Student: The target is peptide deformylase from Actinomycetes: MGLAAPQVGVELRIAVIEDPAPVPEEVRLARGRVPQPFRVLVNPAYEPVGGARAAFFEGCLSVPGWQAVVARPAEVRLTGQDEHGHALDEVFTGWPARIVQHETDHLDGVLYLDRAESRSLSSNQAVTERWAQPTPEEAARALGFELP

The starting minibinder is: GIMELINLLRSIVSTFYEAQDEFYKKLGGKKGNETSEMVLKLRGEYVDILIINRFVIRTKNTTERLILTQTFTLRIKSLEIISKEVSEEVTIN

In silico complex, binder last:
């Protein structure tokens, strides 16, 4: 997961990420989820790498009770600094790429809903009960939106 | 300062994964789908962060699901976590 400083009331361009990826192998492979150690991103920015895109349900602290499907670049180049001021310049793929994009967007005042498929908007209960599959293909079919 | 902020953010993330891990251990390695979310509630001088873990167990009977829900509540004041609470619920859908 990630967490941005504005989400706890601090107006600084700082976010953190960490993901031990504690999920079954099937889910991990389907989402391209690879363990990520705790990391601090200061003043991050990202650019897409290549043309591949992937779509998954996202949610966040700023939109309680809801999730929606967001298509994003599958690979991004992240730049910025760590907590010690050392330059970051790194390519992220899969779920880590999704996390850094989500958190960086927060620092720019962009919510995942600004990028989401509006037809996919679902309560947390609906996601848990109906859309818990590793990928959103069943939701796309049922709710009437396209995947990349 | 910045160090206090980073330590708070680290603590929230660590608690999220610790709560998830404890929840998964209570499931005894059962197969199923899990979802996690965090909800922020502003309460004047403090902030509550709710960590909600749900686990849907698919049995051989595909028309029935068992849903286990755990809610872990962190209360934060002045960049410090001042309390942690847990509650659990089981529902059948």
């Amino acid at each position: 997961m990630g967490l941005a400083a504005p989400q706890v009331g601090v107006e600084l361009r700082i976010a953190v990420i960490e993901d031990p990826a504690p999920v079954p192998e099937e889910v991990r492979l389907a989402r391209g989820r690879v363990p990520q150690p705790f990391r601090v991103l200061v003043n991050p920015a990202y650019e897409p790498v290549g043309g591949a895109r992937a779509a998954f349900f996202e949610g966040c602290l700023s939109v309680p009770g809801w999730q929606a499907v967001v298509a994003r670049p599958a690979e991004v180049r992240l730049t910025g600094q760590d907590e010690h001021g050392h330059a970051l310049d790194e390519v992220f793929t899969g779920w880590p790429a999704r996390i850094v994009q989500h958190e960086t967007d927060h620092l720019d005042g962009v919510l995942y809903l600004d990028r989401a498929e509006s037809r996919s908007l679902s309560s947390n209960q609906a996601v848990t009960e109906r859309w818990a599959q590793p990928t959103p293909e069943e939701a796309a079919r049922a709710l009437g939106f396209e995947l990349p | 300062g910045i160090m206090e902020l980073i330590n708070l953010l680290r603590s929230i993330v660590s608690t999220f994964y610790e709560a998830q891990d404890e929840f998964y251990k209570k499931l005894g390695g059962k197969k199923g789908n899990e979802t996690s979310e965090m909800v922020l509630k502003l309460r004047g001088e403090y902030v509550d962060i709710l960590i909600i873990n749900r686990f849907v167990i698919r049995t051989k009977n595909t028309t029935e699901r068992l849903i286990l829900t755990q809610t872990f509540t962190l209360r934060i004041k002045s960049l410090e976590i001042i309390s942690k609470e847990v509650s659990e619920e089981v529902t059948i859908n």

All structures and binding outcomes here are computed predictions, and none comes from an assay.

Does F72Y compromise binding relative to the starting design?

Tutor: No, it's a large predicted improvement. Neither phenylalanine nor tyrosine at this position in the binder's third strand keeps a steady contact with the target. Elsewhere, binder Asn33 gains contact with target Thr128, so the added hydroxyl may act indirectly. This candidate becomes the parent, the design on which further substitutions are made.

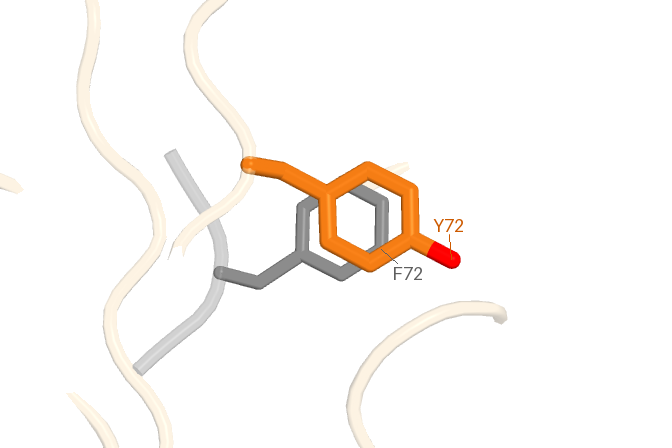
F72Y, with the old side chain gray and the new one orange; target residues, blue in close-ups, are too distant to appear here. Dashes in these pictures mark polar contacts in a single prediction; the text follows the consensus of the predictions, so the two can differ.

Student: Quick question: does L40D make the binder bind the target better?

Tutor: No, it's predicted to bind far worse. Leu40, in the binder's first strand, rests against target Gln7 and Leu61, whereas the aspartate candidate has no reliable placement on the target. A likely reason is the cost of pulling a charged group out of water beside a partly nonpolar surface.

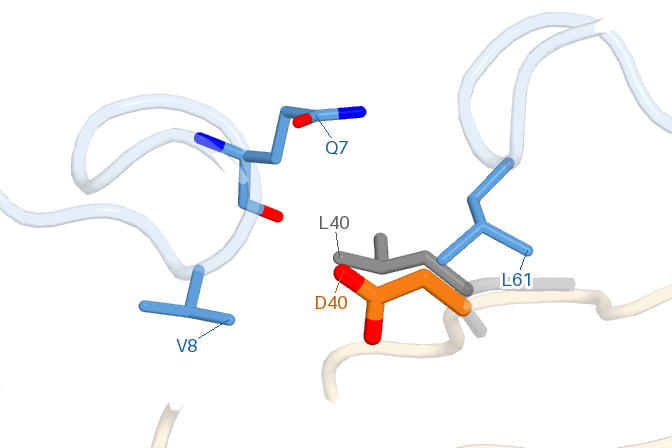
L40D, shown with target Gln7, Val8 and Leu61.

Student: Does M38W weaken binding?

Tutor: Yes, in the predictions it does. Met38 in the binder's first strand lies against target Met1 and Leu61, and tryptophan reaches the same pair. Since the partners are unchanged, the rigid, bulky ring may simply fit them less well than flexible methionine.

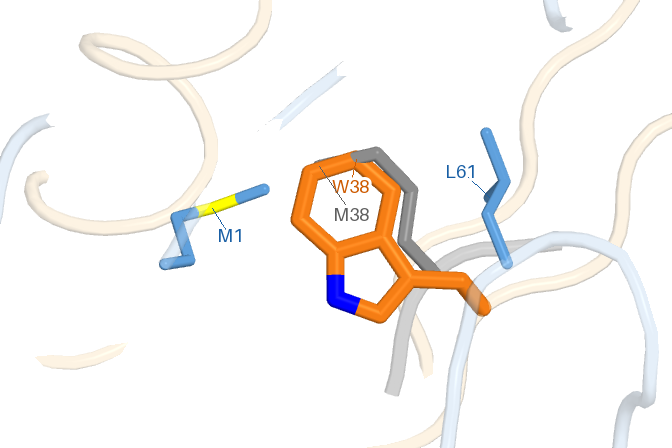
M38W beside target Met1 and Leu61.

Student: How would you rate I76K for binding?

Tutor: Most likely beneficial, going by the predictions, and it joins the parent. Ile76, in a binder loop, has no lasting target contact, while lysine just grazes target Gly9. Binder Glu37 gains contact with target Pro64, and binder Met38 and Leu40 with target Val8. Meanwhile, binder Ile2 and Leu5 lose target Ile14, and Leu5 also loses target Ala5. The benefit may come from this rearrangement more than from lysine's own faint contact.

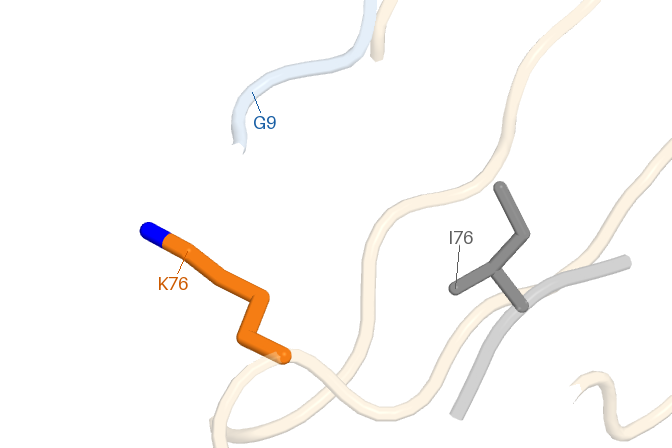
I76K near target Gly9, with the old binder superimposed on the new pose.

Student: Does the N93Q candidate outperform the parent at binding?

Tutor: No, it's predicted to underperform. This is the binder's last residue, in the fourth strand, and neither amide stays in touch with the target. The contacts that binder Ile2 and Leu5 lose with I76K return, which doesn't explain the decline.

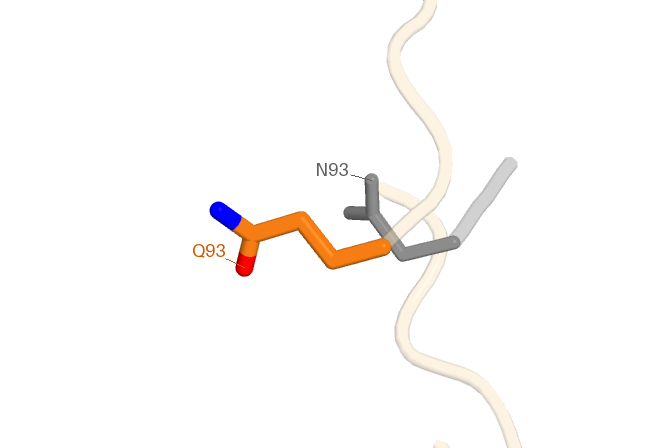
N93Q, with no target residue near enough to draw.

Student: Is the L9Y candidate a stronger binder than the parent?

Tutor: No, it's predicted to be far weaker. Leu9 on the binder's first helix nestles among target Leu3, Val8 and Val16. With tyrosine, no dependable bound arrangement emerges. That hydrophobic cluster probably lacks both room for the ring and a partner for its hydroxyl.

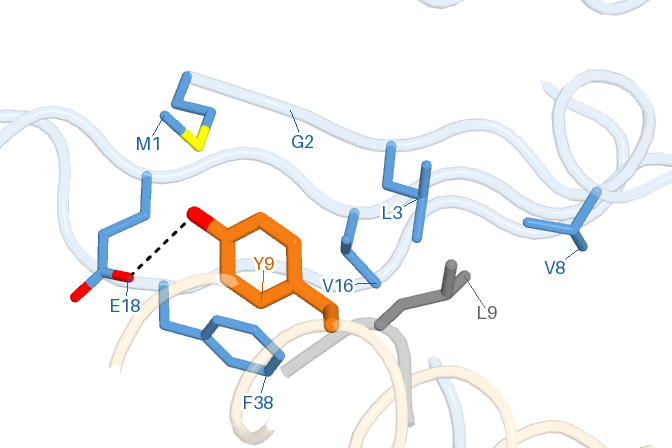
L9Y among target residues including Leu3, Val8 and Val16.

Student: Does S36M compromise binding relative to the parent?

Tutor: Yes, modelled binding suffers. Ser36 in the binder's first strand only brushes target Leu61, Pro64 and Gly65. Methionine settles against target Met1 and Leu61, and binder Ile2 and Leu5 regain their contacts. The cause of the loss is unclear, but added contact evidently doesn't guarantee a better design.

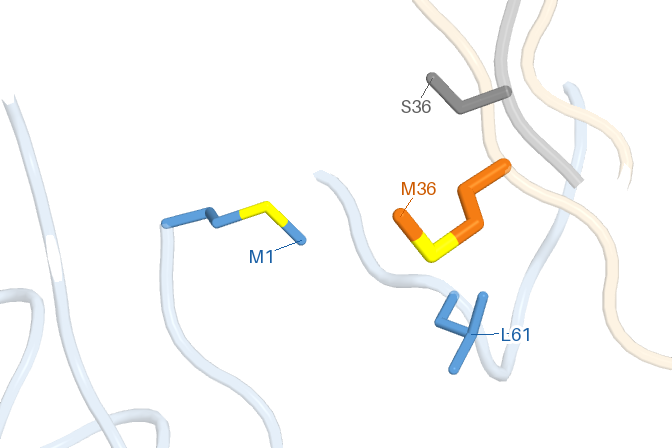
S36M alongside target Met1 and Leu61.

Student: Does F16Y make the binder hold the target better?

Tutor: No, predicted binding stays about the same, so the parent keeps Phe16. Either ring at this first-helix position leans on target Met1, which suggests that the ring supplies the useful contact and the hydroxyl adds little.

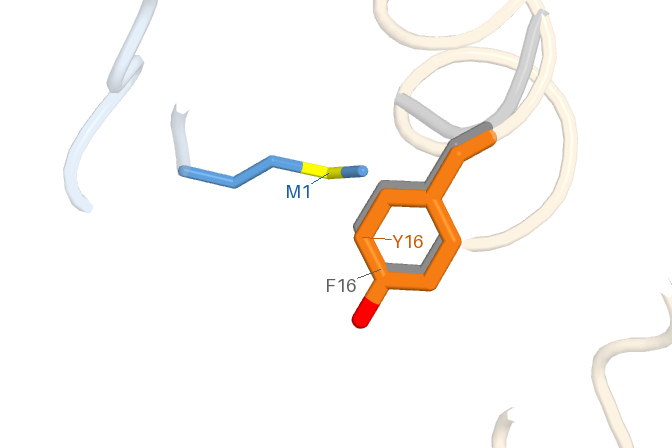
F16Y next to target Met1.

Student: Does I6L weaken binding?

Tutor: Yes, and the predicted loss is large. Ile6 on the binder's first helix contacts target Val40, as does leucine. Binder Leu5 even picks up target Ala5 and Ile14, and binder Thr35 picks up target Asn124. These contacts don't account for the drop, though isoleucine's branching close to the backbone may suit this spot particularly well.

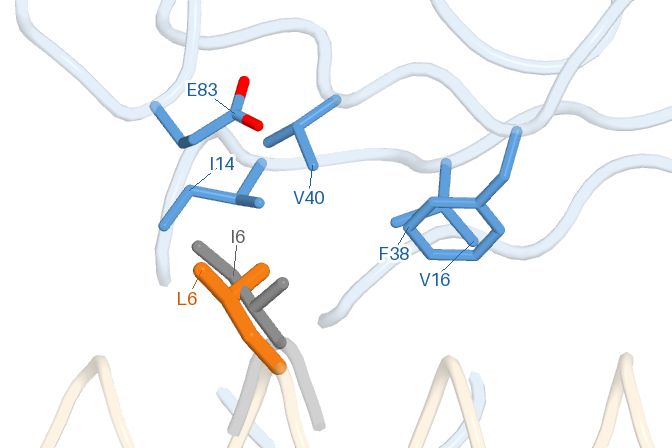
I6L with target Ile14, Val16, Phe38, Val40 and Glu83.

Student: Rate T35S for its effect on binding.

Tutor: Most likely neutral, as computed, and Thr35 stays. In the binder's first strand, threonine and serine both make only glancing contact with target Asn124, so threonine's extra methyl group seems to matter little.

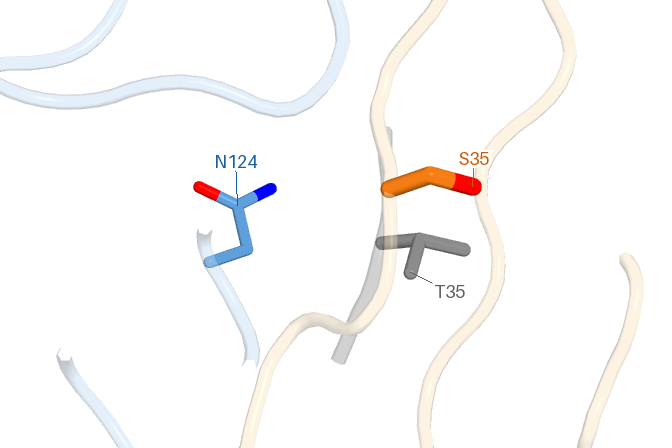
T35S near target Asn124.

Student: Does the F16S candidate outperform the parent?

Tutor: No, its predicted binding falls far short. Binder Phe16 sits against target Met1, which the small, polar serine scarcely reaches. Since tyrosine is tolerated here, the trouble is probably the loss of a broad surface against the methionine.

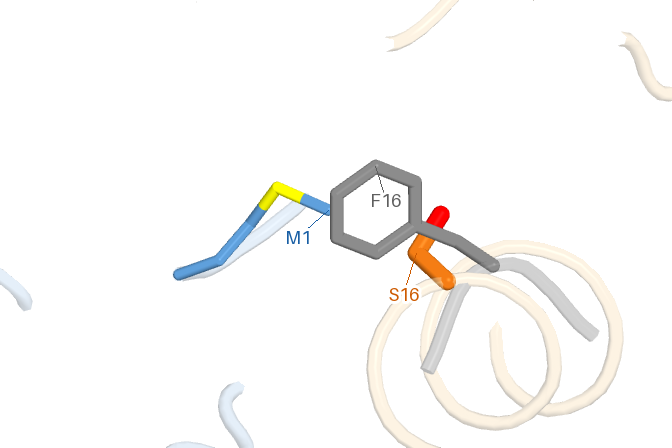
F16S beside target Met1.

Student: Is the I6K candidate a stronger binder than the parent?

Tutor: No, it's expected to be much weaker. Binder Ile6 meets target Val40, but the lysine candidate can't be positioned with confidence. A charge is plausibly unwelcome on this nonpolar patch, although leucine's poor showing suggests that shape matters too.

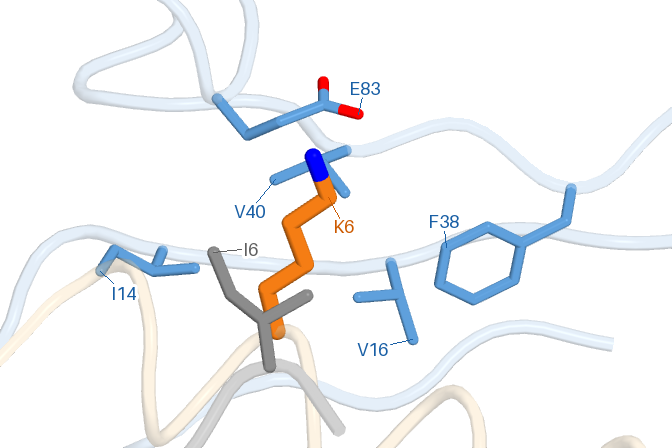
I6K overlaid on the parent's pose, with target Ile14, Val16, Phe38, Val40 and Glu83.

Student: Does L40A compromise binding relative to the parent?

Tutor: No, it's predicted to match the parent, which retains Leu40. That binder residue now touches target Val8, and alanine does too, while binder Met38 gains target Leu3. Bulk therefore seems dispensable here, pointing to charge as the likelier problem with aspartate.

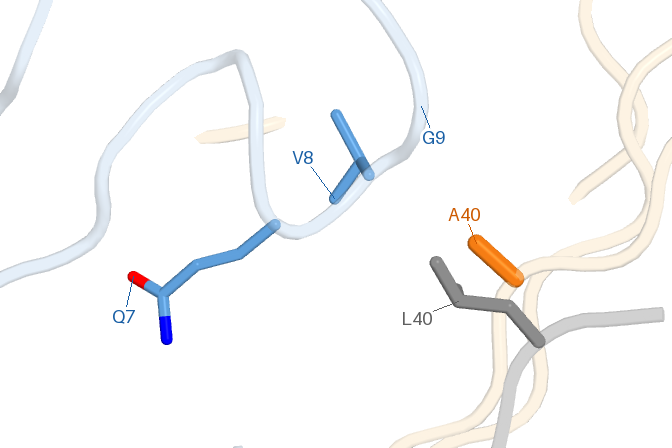
L40A with target Gln7, Val8 and Gly9.

Student: Quick question: does E37D improve binding?

Tutor: No, computed binding is far worse. Glu37 in the binder's first strand lies against target Pro64, whereas aspartate only skims target Leu61 and Pro64. Binder Ile2 and Leu5 recover their contacts without rescuing it. Aspartate has the same charge but is one carbon shorter, so reach appears to matter.

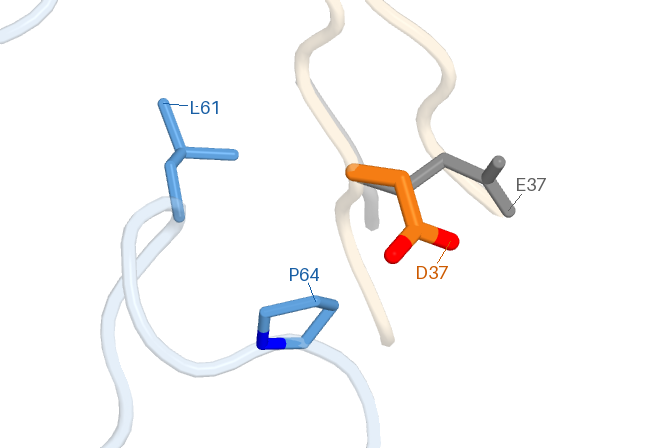
E37D near target Leu61 and Pro64.

Student: Does M38Y weaken binding?

Tutor: Yes, greatly, according to the predictions. In this parent, binder Met38 contacts target Val8 and Leu61, and its backbone hydrogen-bonds to that of Leu61. Tyrosine contacts target Gln7 and Leu61 but lacks the Val8 contact and that bond, although binder Ile2 and Leu5 again regain their partners. Taken with tryptophan, this suggests that large aromatic rings fit poorly here.

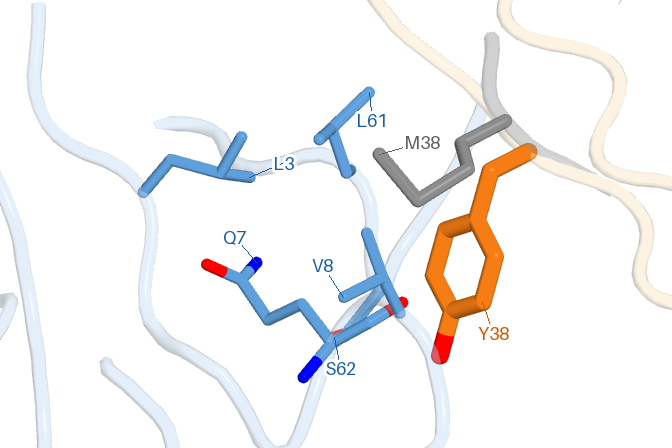
M38Y among target Leu3, Gln7, Val8, Leu61 and Ser62.

Student: How do you rate T15I for binding?

Tutor: Most likely beneficial, by the predictions, and it's carried into the parent. Neither residue at this first-helix position holds a target contact, but the binder shifts on the target. Binder Ile2 and Leu5 gain target Ile14, and Leu5 also gains target Ala5, while binder Met38, Leu40 and Ile49 leave target Val8. Isoleucine generally suits helices better than threonine, which might help. The regained contacts also appear in poorer candidates, so they can't be the whole explanation.

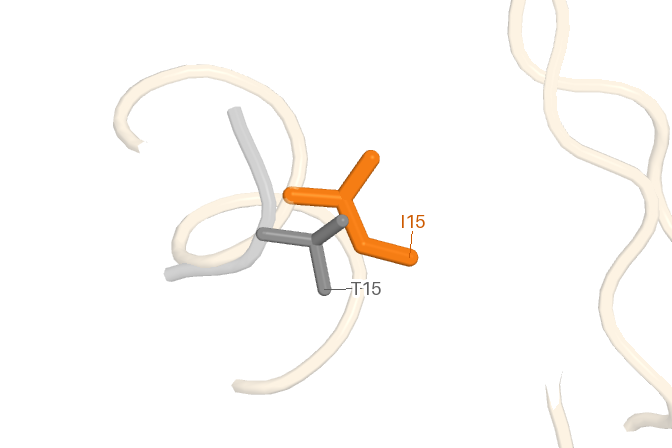
T15I, with no target residue close enough to show.

Student: Does the E34Q candidate outperform the parent at binding?

Tutor: No, they're predicted to perform alike, and Glu34 remains. Both side chains, in the binder's first strand, make only light contact with target Thr128, so the negative charge seems unimportant there.

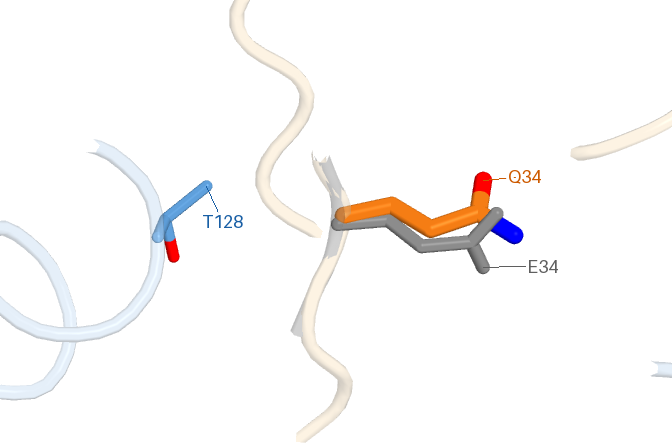
E34Q next to target Thr128.

Student: Is the L42F candidate a stronger binder than the parent?

Tutor: No, modelled binding is equivalent, so Leu42 stays. Leucine and phenylalanine at this first-strand position both rest on target Val8. There is apparently room for a larger hydrophobic group, but no reward for it.

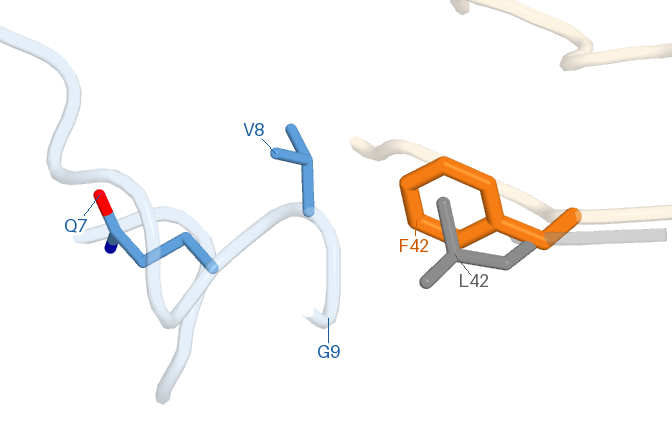
L42F alongside target Gln7, Val8 and Gly9.

Student: Which design is best overall?

Tutor: The one carrying F72Y+I76K+T15I, which is predicted to bind far better than the start. Its sequence is: GIMELINLLRSIVSIFYEAQDEFYKKLGGKKGNETSEMVLKLRGEYVDILIINRFVIRTKNTTERLILTQTYTLRKKSLEIISKEVSEEVTIN

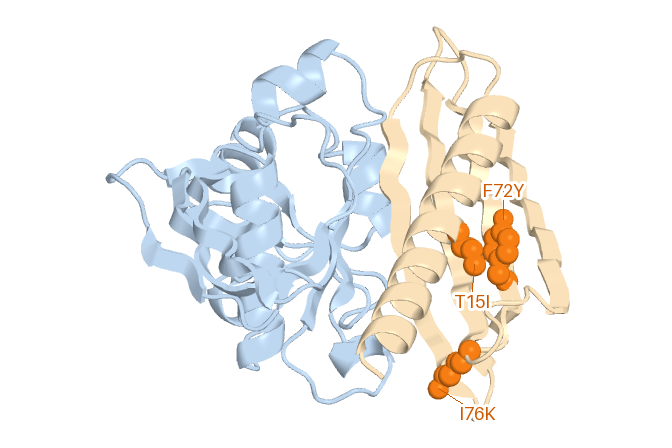
The whole final complex, with the target pale blue, the binder pale orange and the side chains of F72Y+I76K+T15I as orange spheres.

Student: What does this target want from a binder?

Tutor: The predictions favor a largely hydrophobic helix face with a strand alongside. On the binder's helix, they favor isoleucine at 6 against target Val40, leucine at 9 among target Leu3, Val8 and Val16, and an aromatic ring at 16 against target Met1. On the strand, they favor glutamate's reach at 37, flexible methionine at 38, and nonpolar residues at 40 and 42, where size matters less.

The final model also has polar anchors. Binder Glu37 hydrogen-bonds to target Asn124 and the backbone of target Gly65, binder Tyr17 to the backbone of target Met1 and Glu18, and binder Arg65 forms a salt bridge with target Glu129. No candidate tests Tyr17 or Arg65.

In the binder, the predictions disfavor leucine or lysine at 6, tyrosine at 9, serine at 16, methionine at 36, aspartate at 37 or 40, large rings at 38 and, for unclear reasons, glutamine at 93. They favor preserving the central contacts and exploring outside them, since all the gains arise at positions that begin with no steady target contact.